# Mutating a minibinder against biotin carboxyl carrier protein

The target is the biotin carboxyl carrier protein of acetyl-CoA carboxylase, or possibly one domain of it, from a bacterium of the Terrabacteria group.

Target sequence: VCPPAASQEDAPTAPAAVSGTWVKAPLVGTYYAAPSPESEPFVTVGKRVKKGDVLMIIESMKLMNEVLCEQEGTVAEILVQNGDAVEFDQPILRIE

The starting binder, 87 residues long: SSEEARELAIRIIESMHQMLKNKEKLKEMAKKGGDEAKEEVREALAFLKREYRRLRRKLDRAAKEMKPKDAREAKRAFEELGKRLMQ

Computed backbone of the complex, before any changes:
């Protein structure tokens, strides 16, 4: 007895062998890369970060919520831009 | 996987804590304000109700993938925080 070839309906490959850890939005809000429009961004691609460094601000309910680095590393990519709306658990940036 | 679902539930609970913290801060500010501060609190409550419903749905879906004990604990924590959030 030969079973038919299984069709693979699963999503294609998981994200390409992307190393590191995604930092996700802890709550719904608006992403800001810097503490004010005149300020330098907290982080940019290529910057080394340590535990406790501020990575971004998510403004929610008119209150600014700082998101802190939990794992040291280097910022490999950032998926959003200043002023973008973000949802709970949305990937924002990756640290490798 | 069961571990991924558990981790998501933890993040949902943490998000509930952050929303509660924000609500408490807004309530404190409203004690000092007038009609504008009261309107801001009303808007925040409407926002919280919408986000609470979204997070509840996400938690319910995650609970289907979790071990029964973990699911019960997560739902209990979520409901406890929800009561405080809606007060």
């Amino acid at each position: 007895v030969c079973p038919p070839a299984a069709s693979q309906e699963d999503a294609p490959t998981a994200p390409a062998a992307v190393s590191g850890t995604w930092v996700k939005a802890p709550l719904v809000g608006t992403y800001y890369a810097a503490p004010s429009p005149e300020s330098e961004p907290f982080v940019t691609v290529g910057k080394r970060v340590k535990k406790g460094d501020v990575l971004m601000i998510i403004e929610s309910m008119k209150l600014m919520n700082e998101v802190l680095c939990e794992q040291e590393g280097t910022v490999a990519e950032i998926l959003v831009q200043n002023g973008d709306a973000v949802e709970f658990d949305q990937p924002i940036l990756r640290i490798e | 996987s069961s571990e991924e679902a558990r981790e998501l539930a933890i993040r949902i609970i943490e998000s509930m804590h952050q929303m509660l913290k924000n609500k408490e801060k807004l309530k404190e500010m409203a004690k000092k304000g007038g009609d504008e501060a009261k309107e801001e609190v009303r808007e925040a409550l409407a926002f919280l109700k919408r986000e609470y419903r979204r997070l509840r749905r996400k938690l319910d879906r995650a609970a289907k993938e979790m071990k029964p004990k973990d699911a019960r604990e997560a739902k209990r924590a979520f409901e406890e925080l929800g009561k405080r959030l809606m007060q």

The site combines the target's strand residues K24, S60, L63 and N65 with its loop residues P26, L27, V28, M61, K62, E87, F88 and D89. The binder faces it with helices 1 and 2. All structures and binding outcomes here are computer predictions, not measurements.

Each candidate mutates the best binder so far, called the parent sequence, and is compared with it.

## Candidate 1: Q18N

Which direction does predicted binding move with Q18N?

Result: Downward. In helix 1, Q18 rests against the target's L27. Asparagine keeps the amide but is one carbon shorter and only grazes the target's P26 and L27, so reach probably matters here.

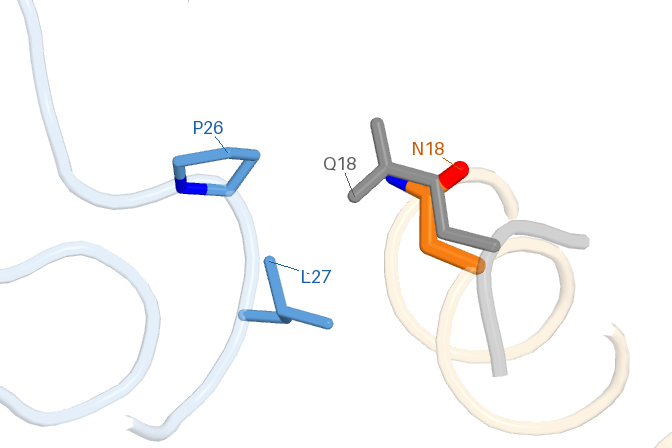
Q18N beside the target's P26 and L27, with the old side chain gray, the new one orange and target residues blue, as in all the close-ups. Dashes in these pictures mark polar contacts in a single prediction; the text follows the consensus of the predictions, so the two can differ.

## Candidate 2: H17K + F47E

After H17K + F47E, is the binder predicted to attach better than before?

Result: Yes, it attaches better in the model. Position 17, in helix 1, makes no lasting target contact as either residue. In helix 2, F47 lies against the target's V28 and M61, whereas glutamate just brushes M61. Elsewhere, binder L26 gains the target's L63, and binder N22 loses M61.

These contacts do not readily explain the gain, and neither mutation can be credited alone. Both carry forward into the parent sequence.

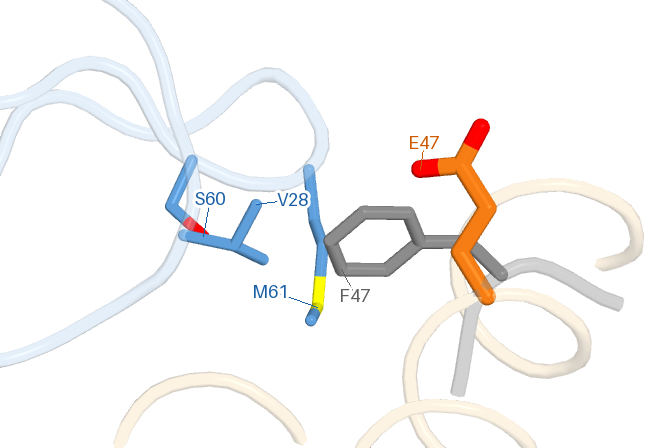
F47E with the target's V28, S60 and M61.

## Candidate 3: R11K

Which way does the computed affinity move with R11K?

Result: Sharply downward. R11, in helix 1, forms a salt bridge with the target's D89 while sitting near its positively charged K24. Lysine keeps both relationships and adds contact with the target's F88, so the contacts leave the drop unexplained. Arginine's broad, flat guanidinium group may offer a geometry that lysine cannot match.

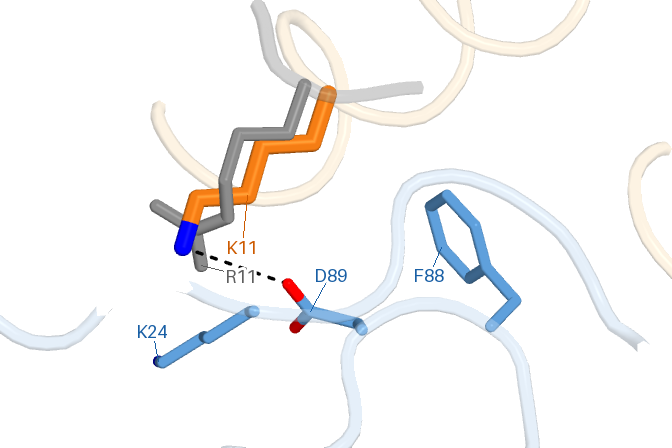
R11K among the target's K24, F88 and D89.

## Candidate 4: S15Y

Would the S15Y variant be expected to outcompete the parent sequence for the target?

Result: No, it would plausibly lose. S15, in helix 1, hydrogen-bonds to the backbone of the target's P26 and touches F88. Tyrosine bonds to the target's V28 backbone instead and contacts L27 and F88, while binder Q18 loses its hold on L27. The ring seems to find new contacts at the expense of better ones.

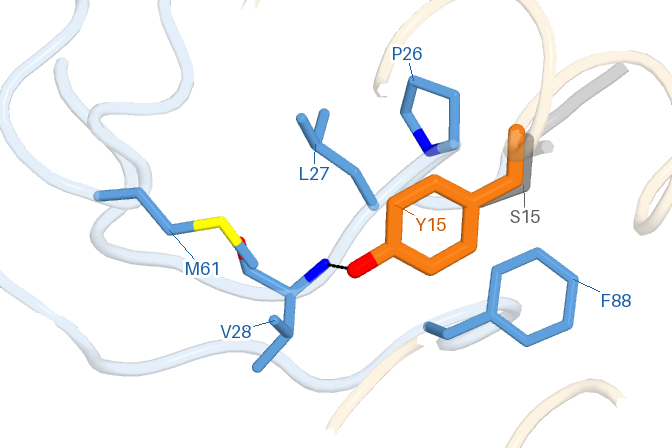
S15Y with the target's P26, L27, V28, M61 and F88.

## Candidate 5: L8N

True or false: L8N strengthens predicted binding.

Result: False; it gets weaker. L8, in helix 1, leans on the target's F88, while asparagine only skims F88 and D89. A polar amide may suit this spot poorly, and asparagine also favors a helix less than leucine does.

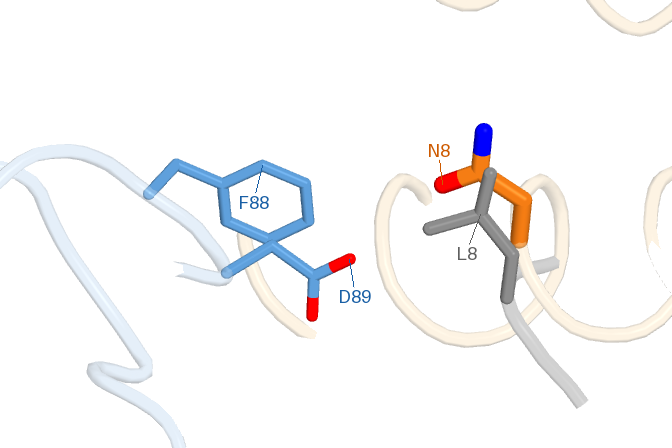
L8N near the target's F88 and D89.

## Candidate 6: L48E

Where does modelled binding go with L48E?

Result: A long way down. Leucine and glutamate at this helix 2 position both contact the target's M61. Binder E40 gains contact with the target's K62, but binder L26 loses L63. The likely cost is a charge pressed against a nonpolar methionine, where it has no partner.

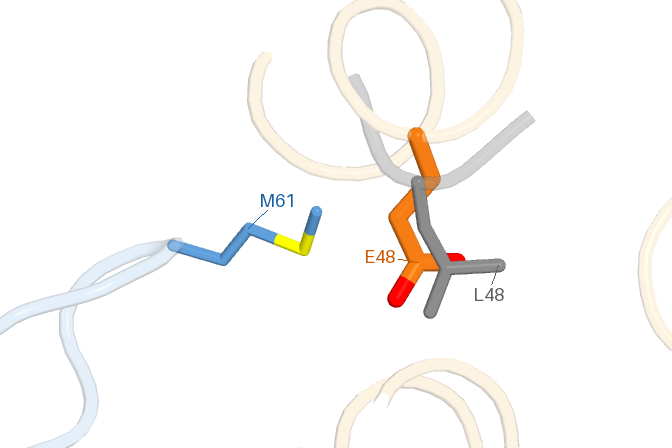
L48E next to the target's M61.

## Candidate 7: S15N

Does the model have the binder attaching better after S15N?

Result: No, it attaches far less well. Serine's bond to the target's P26 backbone and its contact with F88 give way to a complex that cannot be placed reliably. Asparagine can form hydrogen bonds too, but perhaps not with the geometry this spot needs.

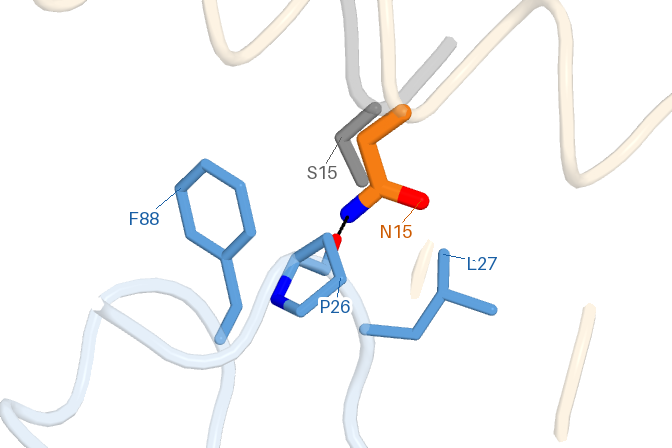
S15N with the target's P26, L27 and F88.

## Candidate 8: L8V

In which direction does L8V shift the predicted affinity?

Result: Nowhere; it stays about level. Valine gives up leucine's contact with the target's F88 and makes no stable replacement. That contact therefore looks dispensable, which suggests that L8N suffers from asparagine's own properties more than from losing it. The parent sequence keeps L8.

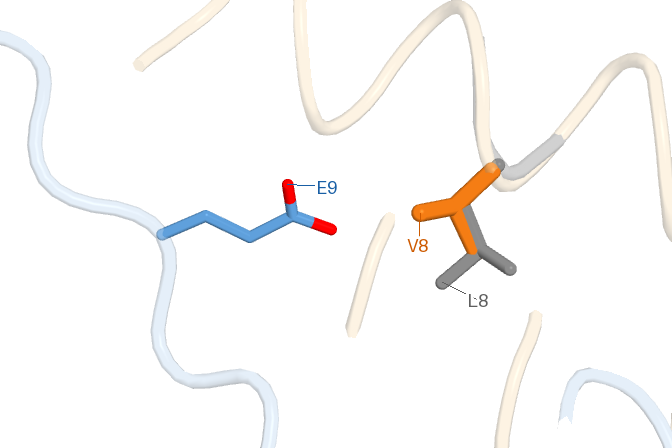
L8V with the target's E9, the old binder laid onto the new pose.

## Candidate 9: S15K

In a modelled contest for the target, would S15K beat the parent sequence?

Result: No, it would plausibly lose by a wide margin. Serine fits against the target's P26 backbone and F88, but with lysine no dependable binding arrangement emerges. A long, charged side chain is probably hard to accommodate among these nonpolar residues.

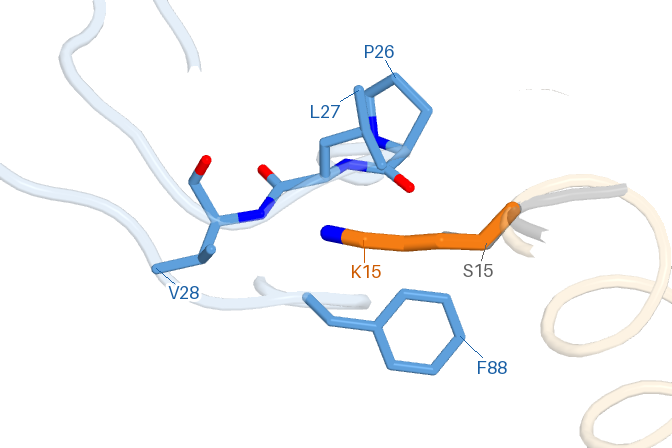
S15K laid onto the parent's pose, with the target's P26, L27, V28 and F88.

## Candidate 10: R11K + E51Q

True or false: R11K + E51Q improves computed binding.

Result: False; the prediction is weaker. Like arginine, K11 bridges to the target's D89 and sits near K24. In helix 2, E51 touches the target's V28 and M61. Glutamine keeps V28, loses M61, and adds hydrogen bonds to the V28 backbone and S60.

The pair does less harm than R11K alone on the same parent sequence, so E51Q may offset part of the loss. Neither mutation carries forward from this candidate.

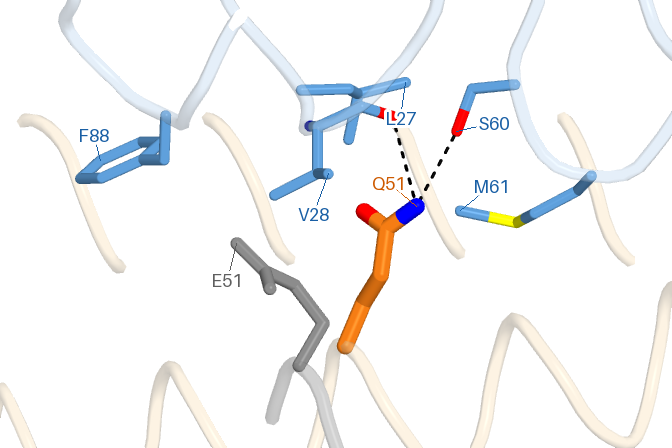
E51Q with the target's L27, V28, S60, M61 and F88.

## Candidate 11: L55S

Does L55S send predicted binding up or down?

Result: Down. L55, in helix 2, sits against the target's F88, and serine makes no persistent target contact. A small polar side chain presumably leaves part of that aromatic ring uncovered.

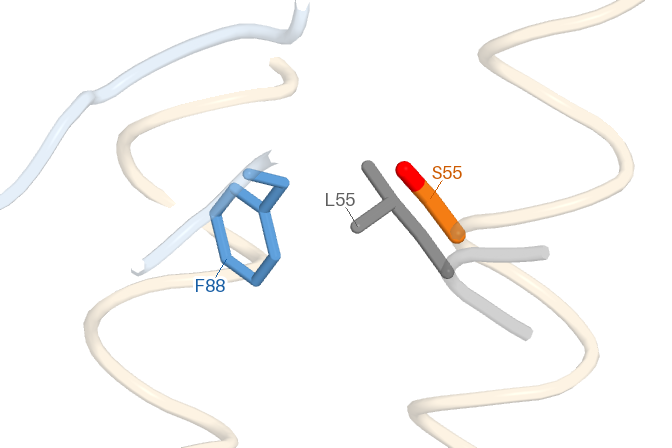
L55S beside the target's F88.

## Candidate 12: R11E + M19G

With R11E + M19G, should we expect the binder to attach better?

Result: No, it is predicted to attach much less well. In the parent sequence, R11 pairs with the target's D89, and M19, also in helix 1, contacts the target's L27. The variant has no trustworthy pose. Glutamate could repel D89, while glycine removes a nonpolar contact and may loosen the helix, but their effects cannot be separated.

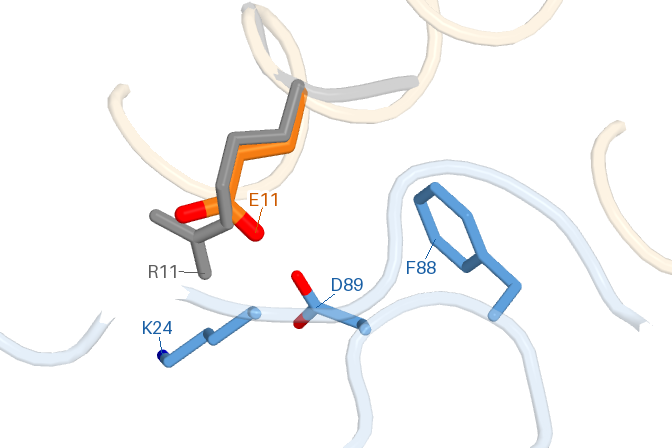
R11E laid onto the parent's pose, with the target's K24, F88 and D89.

## Candidate 13: L48K

Which direction does the expected affinity take with L48K?

Result: Steeply downward. Leucine contacts the target's M61, whereas the lysine variant cannot be positioned with any certainty. Taken with L48E, this suggests that a long side chain bearing either charge is unwelcome beside the methionine.

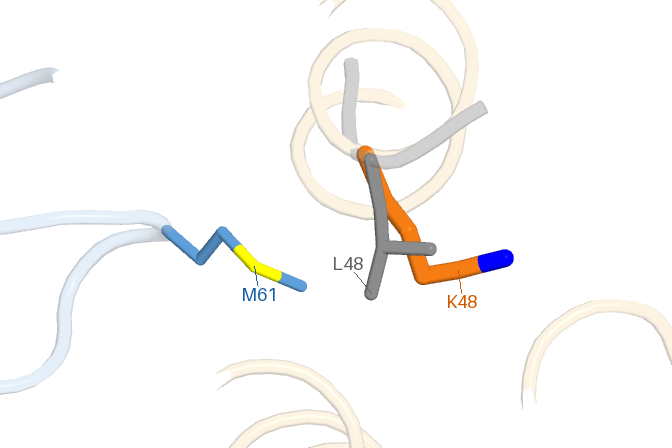
L48K next to the target's M61.

## Candidate 14: S15V

Would the S15V variant be predicted to win the target from the parent sequence?

Result: No, it would plausibly lose badly, and its placement is uncertain. Valine is branched and lacks a hydroxyl to bond with the target's P26 backbone. Size alone cannot explain this position, since bulky tyrosine does less harm than valine, asparagine or lysine. A hydroxyl that reaches the target's backbone may be what counts.

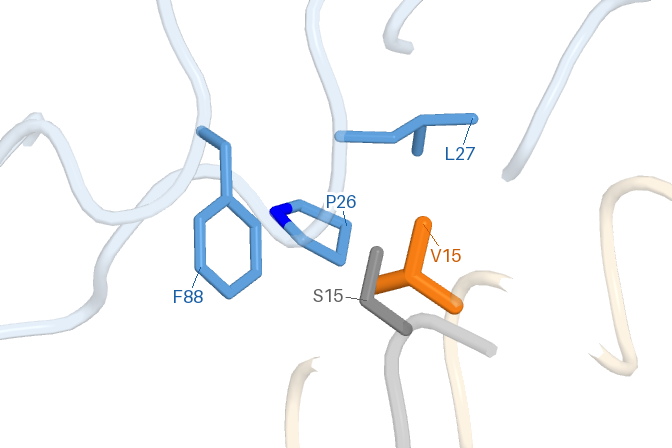
S15V with the target's P26, L27 and F88.

## Candidate 15: R11D

True or false: R11D tightens binding in the model.

Result: False; modelled binding gets much weaker. Aspartate touches the target's F88 and D89, but arginine's salt bridge is replaced by two neighboring negative charges. Repulsion probably adds to the cost of losing arginine.

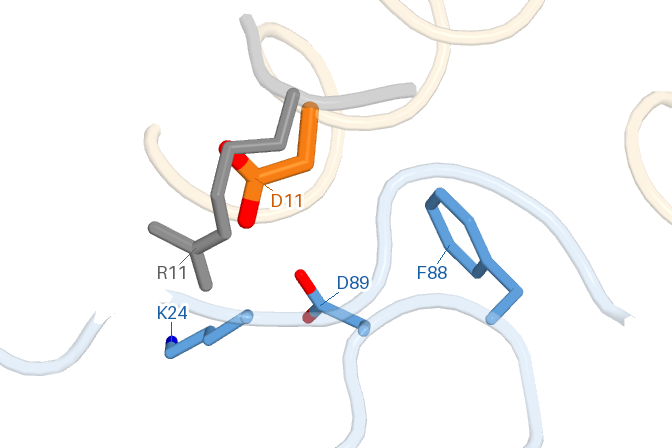
R11D among the target's K24, F88 and D89.

## Candidate 16: L48G

Which way does predicted binding move with L48G?

Result: Upward. Glycine retains only a trace of leucine's contact with the target's M61, but other binder residues take over. N22 and L26 now contact M61, and E47 hydrogen-bonds to its backbone.

Removing the side chain apparently makes room for the methionine to settle between the helices, which long, charged replacements would not do. L48G joins the parent sequence.

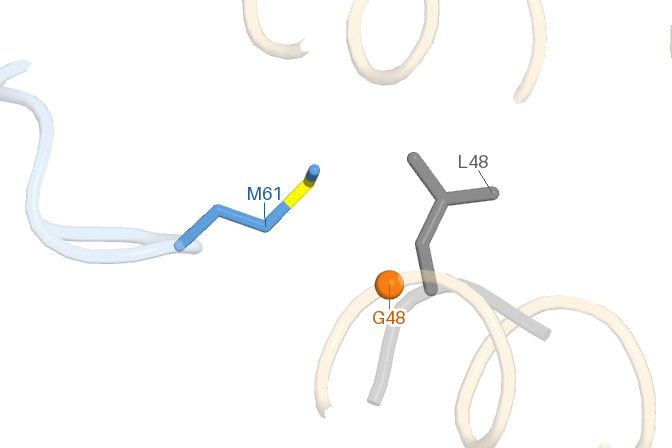
L48G next to the target's M61.

## Candidate 17: E51Q

After E51Q alone, does the binder attach better in the prediction?

Result: Yes, it is computed to attach better. In the current parent sequence, E51 simply rests against the target's V28. Glutamine keeps that contact and adds hydrogen bonds to the V28 backbone and to the target's S60.

The two side chains are nearly the same size, but the neutral amide can donate hydrogen bonds and the carboxylate cannot, which likely explains the gain. E51Q carries forward.

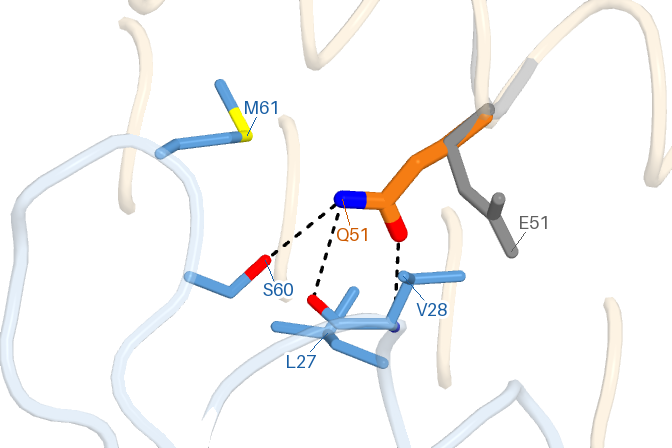
E51Q with the target's L27, V28, S60 and M61, the old binder laid onto the new pose.

## Candidate 18: R11H + I12N

Where does the computed affinity head with R11H + I12N?

Result: Far downward. The parent's R11 bridges to the target's D89 and its I12 lies against the target's F88, but the variant finds no convincing pose. Histidine is shorter than arginine and mostly neutral, and asparagine puts a polar group beside the aromatic ring. Either or both could be responsible.

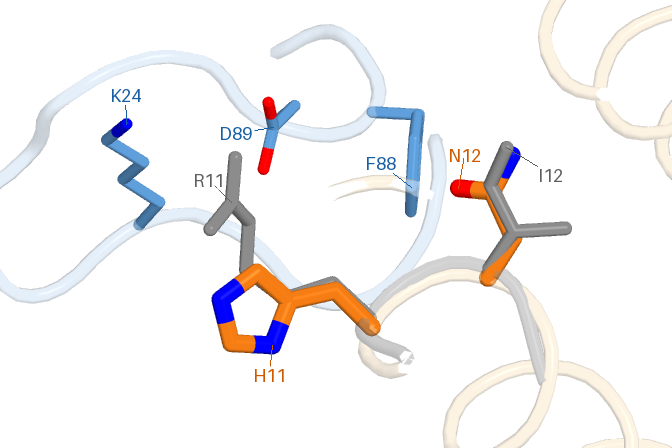
R11H + I12N laid onto the parent's pose, with the target's K24, F88 and D89.

## Candidate 19: S1N + R11L

Would we expect S1N + R11L to outcompete the parent sequence?

Result: No, it is predicted to lose heavily. Position 1, in the binder's terminal loop, makes no consistent target contact before or after. L11 touches the target's F88 and D89 but cannot form a salt bridge. Given the other results at position 11, R11L is the likelier cause, although it is not tested alone.

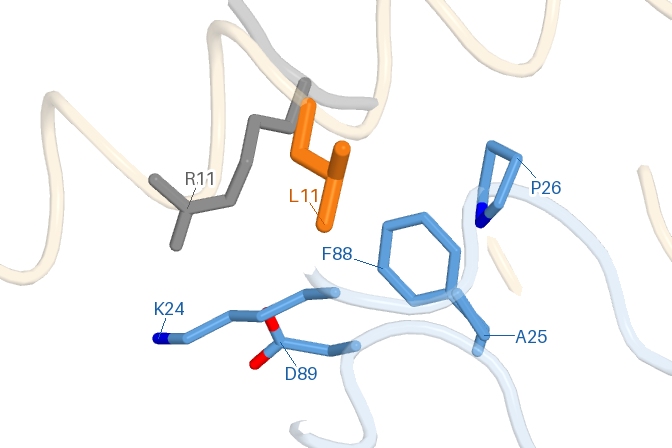
R11L with the target's K24, A25, P26, F88 and D89.

## The final design

The best design is candidate 17, which carries H17K + F47E + L48G + E51Q. Its predicted binding is far better than that of the starting binder, and its interface is modelled with confidence.

Final sequence: SSEEARELAIRIIESMKQMLKNKEKLKEMAKKGGDEAKEEVREALAEGKRQYRRLRRKLDRAAKEMKPKDAREAKRAFEELGKRLMQ

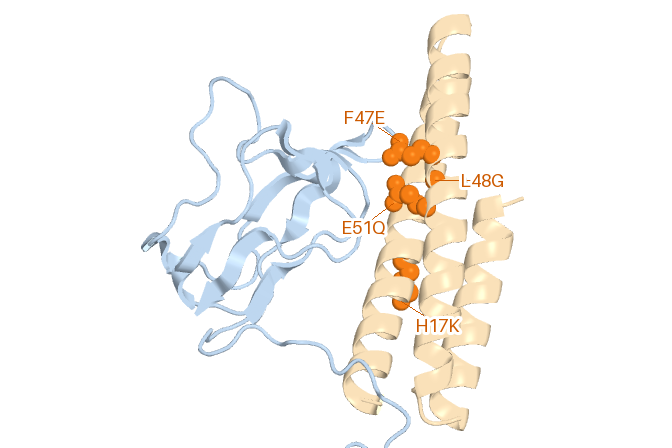
The whole final complex, with the target pale blue, the binder pale orange and side chains that differ from the start as orange spheres.

## What this target wants from a binder

Around the target's F88 and D89, the predictions favor arginine at binder position 11 for the salt bridge, and even lysine is a poor substitute. They favor serine at 15, bonding to the target's P26 backbone, and a nonpolar side chain such as leucine at 55 against F88. Binder I12 and K58 also contact that ring, though neither is tested alone. Position 8 accepts leucine or valine.

Around the target's M61, the predictions favor space: glycine at binder position 48, with M19, N22, L26, A44 and E47 surrounding the methionine. Glutamine suits position 51, where it bonds to the target's V28 backbone and S60, and position 18, where it reaches L27 and N65. The final model also has binder N22 bonding to the target's N65, K25 touching L63, and R54 pairing with E87.

The predictions argue against replacing binder R11 or S15, putting a long charged side chain at 48, shortening Q18, or placing small polar residues at 8 or 55.